Researcher: The target is a head decoration protein from Oxalobacteraceae: MTDYTKAAARADASLRRKGGLVTLRRETQPDYDPGTGGPVPGTGGQADYIGTGVKLNYNQDDIDGTLIKQGDQQLLLSPLQRDGTKMPTPSTSDTVLIGAKAYTIADVINLEPTDVALLYTLQLRGV

The starting nanobody, numbered sequentially: EVQLVESGGGLVQAGGSLRLSCVASGINLGSRLLAWYRQPPGNERDWVATILRDFIIYADSVKGRFTVSRDNAKNTLYLQMNSLEPEDTATYYCWDPRNKIWGQGTLVTVSS

All structures and outcomes here come from computation, with nothing measured by experiment.

The first mutant is L33F+L52T. In the binder, L33 in CDR1 touches target T121, and L52 in CDR2 lies against target L56, Q74 and L76. What happens?

Modeller: Predicted binding is weaker, and no reliable pose emerges. Phenylalanine may crowd its site, or threonine may cover the target's leucines poorly.

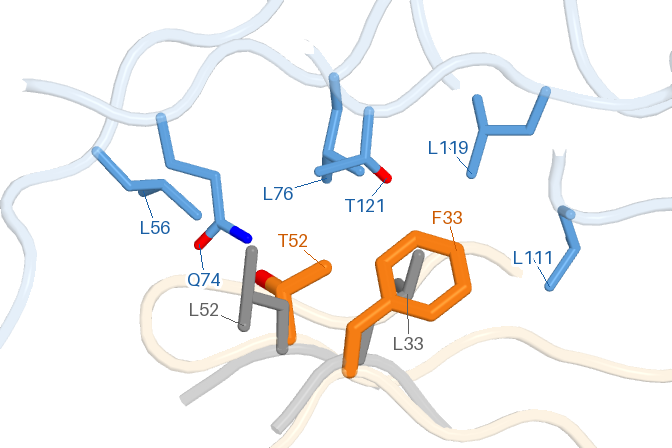
L33F+L52T near target L56, L76 and T121, with old side chains gray, new ones orange and target residues blue. These views use one predicted model apiece and draw its polar contacts as dashes; the text follows the consensus of the predictions, so the two can differ.

Researcher: And R98F, in CDR3? The arginine rests on target I109.

Modeller: That weakens predicted binding and leaves the pose uncertain. A rigid ring may fit poorly where a flexible, polar side chain lay.

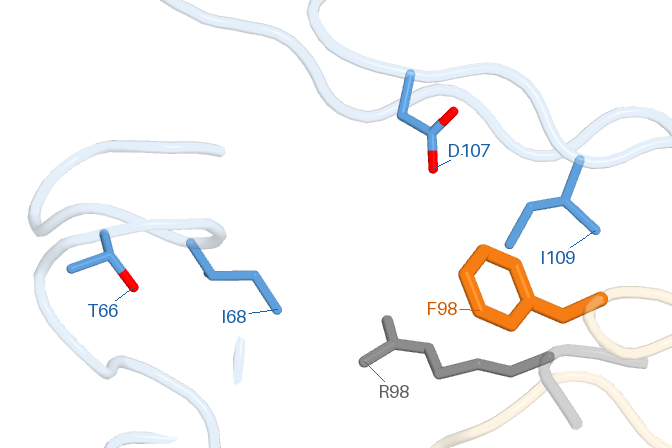
R98F beside target D107 and I109.

Researcher: What about L33I+R98Q, at those same contacts with target T121 and I109?

Modeller: Predicted binding holds steady. I33 keeps T121 and adds target L111, while Q98 still meets I109, so the positive charge seems dispensable here.

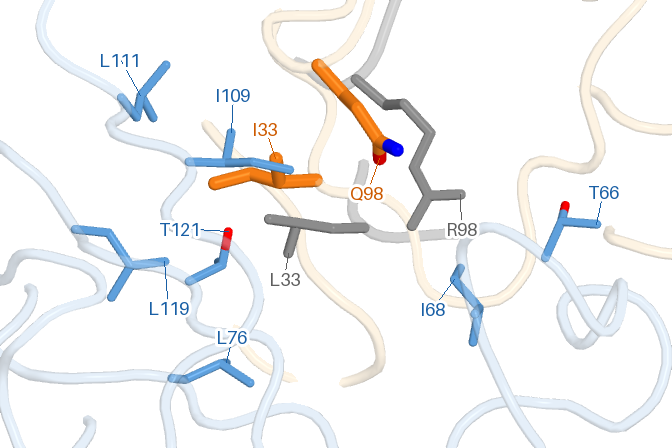
L33I+R98Q with target I109, L111 and T121.

Researcher: S31T alters a CDR1 serine that hydrogen-bonds to target D62.

Modeller: There is no real change in predicted binding. Threonine retains the hydroxyl and the bond, and also touches target N59.

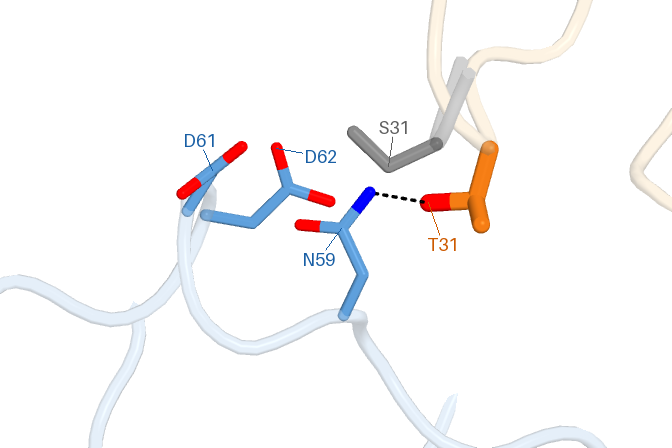
S31T near target N59 and D62.

Researcher: W95L replaces a CDR3 tryptophan lying against target P113.

Modeller: Predicted binding is about the same. Leucine makes no lasting contact, but binder Y37 picks up target L111 and binder D46 bonds to target Y4, perhaps compensating.

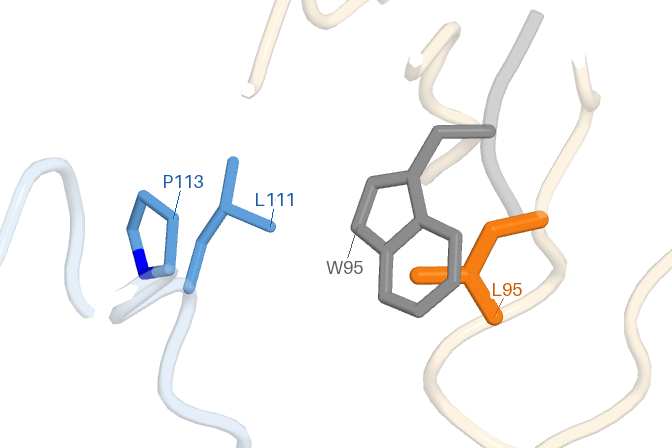
W95L with target L111 and P113.

Researcher: S31T+I56L revisits the serine bonded to target D62 and changes a CDR2 residue whose backbone bonds to target K18.

Modeller: Again, predicted binding is level. T31 holds D62 through side chain and backbone, while L56 of the binder loses steady contact. The K18 bond appears nonessential.

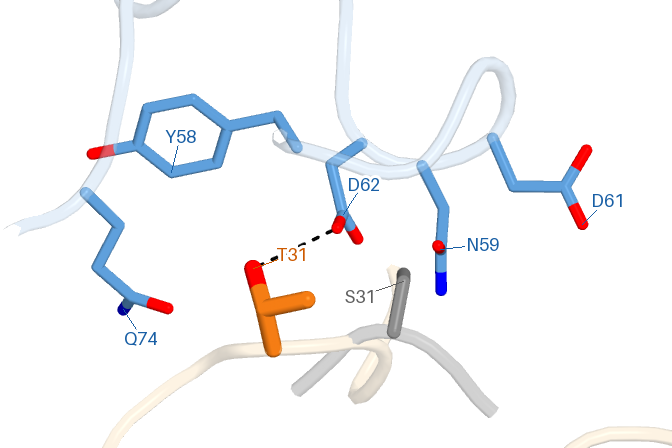
S31T with target N59 and D62.

Researcher: Next is G30H+S31A, in CDR1. The glycine has no stable contact, and the serine has its bond to target D62.

Modeller: Predicted binding is stronger, and this becomes the running best. H30 takes over the bond to D62. A31 nestles against target Y58 and D62, its backbone bonding to target Q74. A small residue may let the loop settle closer, though neither mutation can be credited alone.

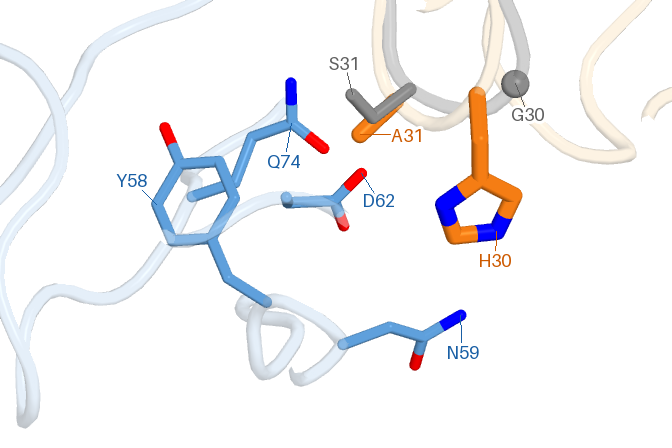
G30H+S31A among target Y58, N59, D62 and Q74.

Researcher: From there, what does A31E do to the alanine's contacts with target Y58, D62 and Q74?

Modeller: Predicted binding comes out weaker. Glutamate only grazes target N59, and binder H30 loses its bond to D62. A longer, negative side chain probably sits badly beside that aspartate.

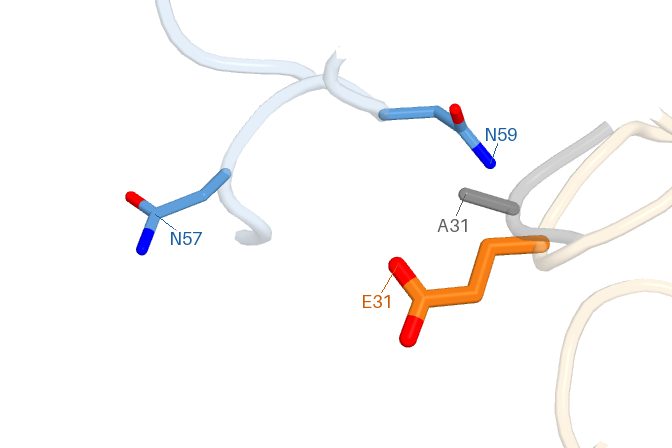
A31E near target N57 and N59.

Researcher: Consider F55L+R98I. In CDR2, F55 contacts target A11, S14, L15, L76 and L119. R98 now forms a salt bridge with target D107 besides touching I109.

Modeller: Predicted binding is much weaker, with no dependable pose. Leucine may underfill the largely hydrophobic pocket, and isoleucine cannot form the salt bridge. Either could contribute.

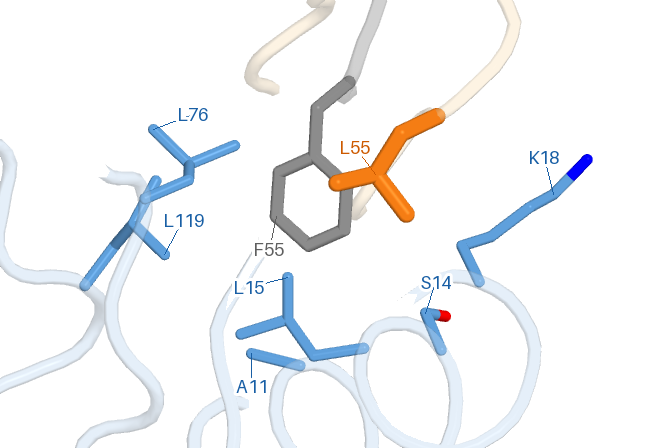
F55L with target A11, L15, L76 and L119.

Researcher: In L33Y+D54Y, the leucine currently meets target I109, N110 and L111, while the CDR2 aspartate just brushes target K18.

Modeller: This mutant is far weaker in predicted binding. Y33 reaches target I109, L111 and T121, and Y54 still only brushes K18. The pose shifts, and CDR1 loses its bonds to target D61, D62 and Q74. Aromatic bulk at 33 is a plausible cause, though it never appears alone.

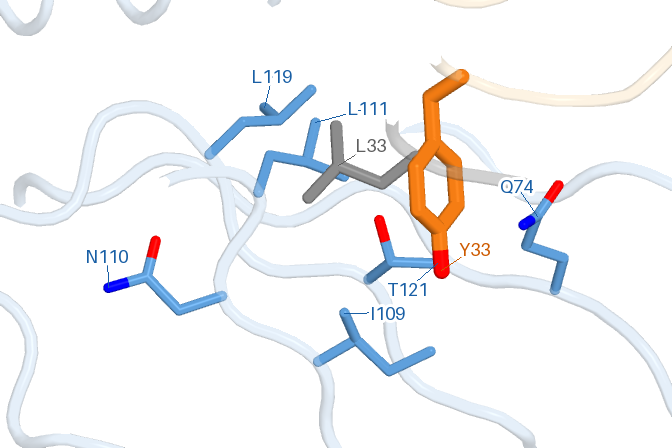
L33Y near target I109, L111 and T121.

Researcher: What of R53T+Y58V, in CDR2? R53 lies on target L56 and hydrogen-bonds to Q74 and the N57 backbone. Binder Y58 bonds through its backbone to target R10.

Modeller: Predicted binding is essentially unchanged. V58 keeps the backbone bond, which needs no particular side chain. T53 retains only L56, but a new salt bridge from binder R32 to target D62 may offset the losses.

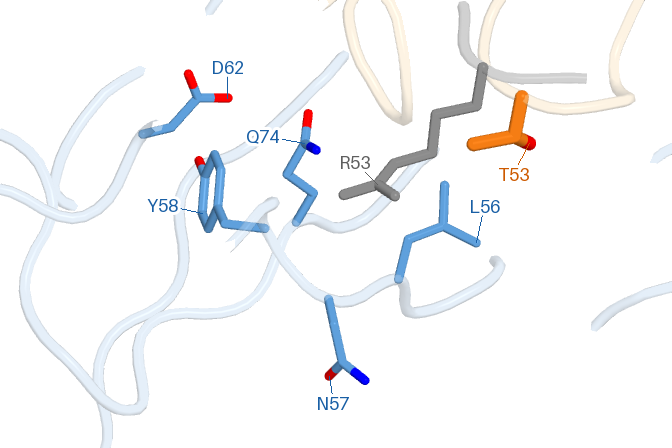
R53T beside target L56, N57 and Q74.

Researcher: And R53K, at that same arginine bonded to target N57 and Q74?

Modeller: Weaker binding is predicted. Lysine stays on target L56 but makes neither bond, so charge alone seems no substitute for arginine's branched tip. The threonine mutant lost those bonds too, so they may not be the whole explanation.

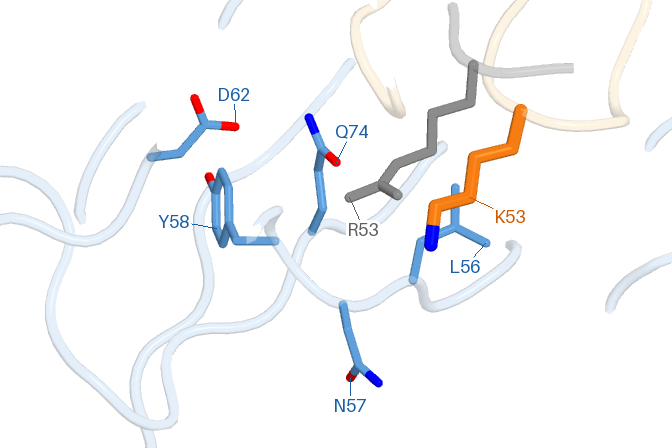
R53K with target L56, N57 and Q74.

Researcher: T50R+R98G changes a CDR2 threonine touching target L111, plus the arginine on target D107 and I109.

Modeller: Predicted binding weakens. R50 reaches target L111 and L119, placing a charge among leucines, while G98 loses the salt bridge and hardly meets I109. Both could be costly.

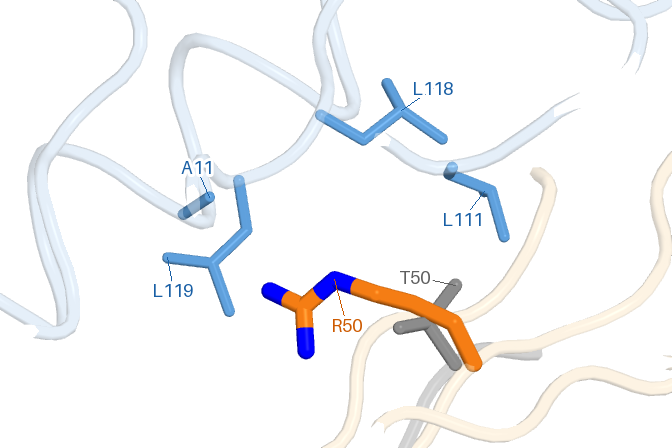
T50R near target L111, L118 and L119.

Researcher: Then A31R+L52K? The alanine sits by target Y58, D62 and Q74, and the leucine now touches target L76, L119 and T121.

Modeller: The prediction is weaker binding, in a different pose. R31 bonds through its backbone to target N59, and K52 moves to target L56, N57 and Q74. Long, charged side chains probably suit neither the close CDR1 fit nor the hydrophobic patch.

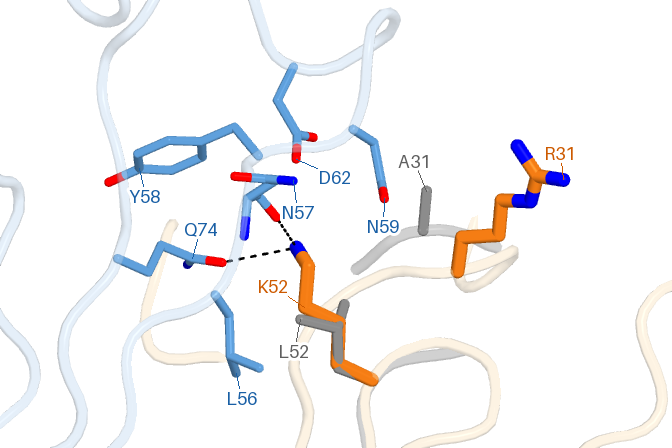
A31R+L52K with target L56, N57, N59 and Q74.

Researcher: I57L swaps isomers in CDR2, where isoleucine touches target A11.

Modeller: Predicted binding is much stronger, making this the running best. Leucine contacts A7, R10 and A11 on the target's helix, plus L118 on a strand. Branching farther from the backbone probably lets it fit between them.

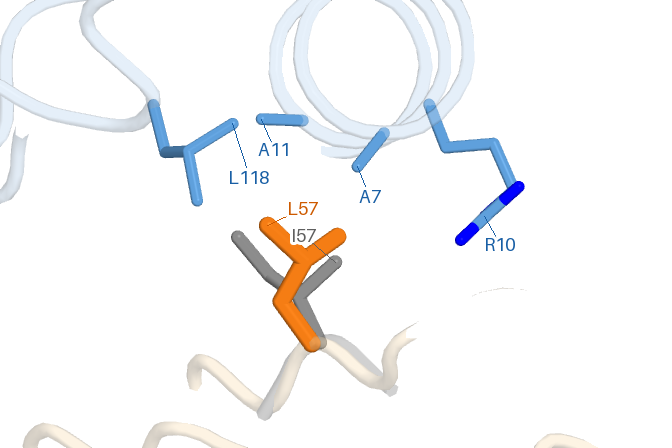
I57L among target A7, R10, A11 and L118.

Researcher: How does F55E fare? The ring lies against target A11, L15, L76 and L119.

Modeller: Predicted binding becomes far weaker. The pose changes, leaving glutamate against target L56. Burying a carboxylate in the ring's hydrophobic pocket is likely too costly.

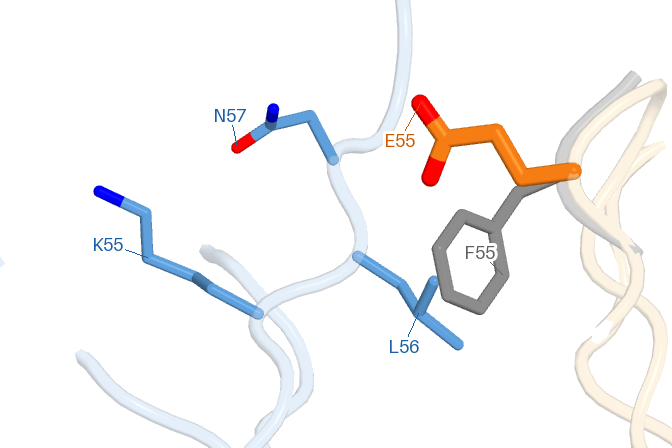
F55E near target K55, L56 and N57.

Researcher: P97G removes a CDR3 proline resting on target I109.

Modeller: That gives stronger predicted binding and a new running best. Glycine scarcely touches I109, while binder Y37 gains target P113. A freer loop may help, but the contacts don't clearly explain the gain.

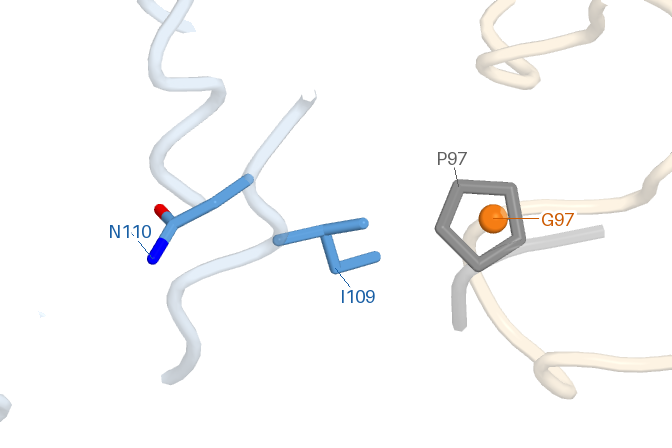
P97G beside target I109 and N110.

Researcher: And D54S, where the aspartate only skims target K18?

Modeller: Predicted binding stays about the same. Serine hydrogen-bonds to K18, perhaps merely replacing a loose charge attraction. The mutation isn't kept.

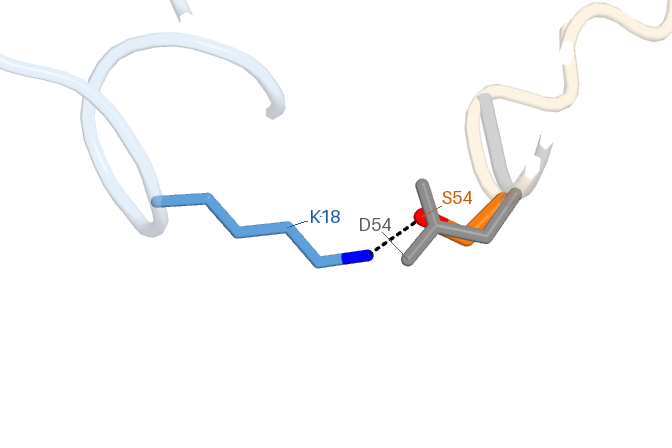
D54S with target K18.

Researcher: Which design comes out best overall?

Modeller: G30H+S31A+I57L+P97G, with a confidently modelled interface and far stronger predicted binding than the start: EVQLVESGGGLVQAGGSLRLSCVASGINLHARLLAWYRQPPGNERDWVATILRDFILYADSVKGRFTVSRDNAKNTLYLQMNSLEPEDTATYYCWDGRNKIWGQGTLVTVSS

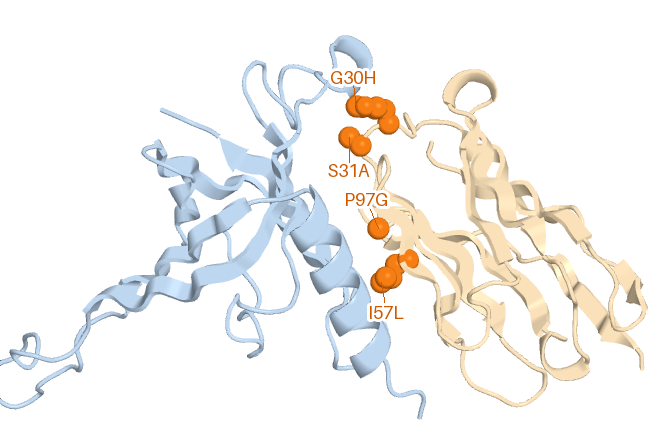
The final complex, with the target pale blue, the binder pale orange and changed side chains as orange spheres.

Researcher: So what does this target want from a binder?

Modeller: The predictions favor well-fitted hydrophobic side chains across its helix and strands. In the binder, that means phenylalanine at 55 against target A11, L15, L76 and L119, and leucine at 57 between the helix and target L118. Binder L52 covers target L76 and T121, while L33, T50 and framework W47 gather around target L111.

At the polar loop, they favor histidine at binder position 30, bonding to target N59 and D62, paired with a small residue at 31. Binder R53 bonds to target N57 and Q74, and lysine substitutes poorly. In CDR3, they favor glycine over proline at 97 and a long, polar side chain at 98 over target I109.

They disfavor charge at binder position 55, long charged residues at 31 and phenylalanine at 98. Judging only from paired mutations, aromatics at 33 and positive charges at 50 or 52 are also best avoided.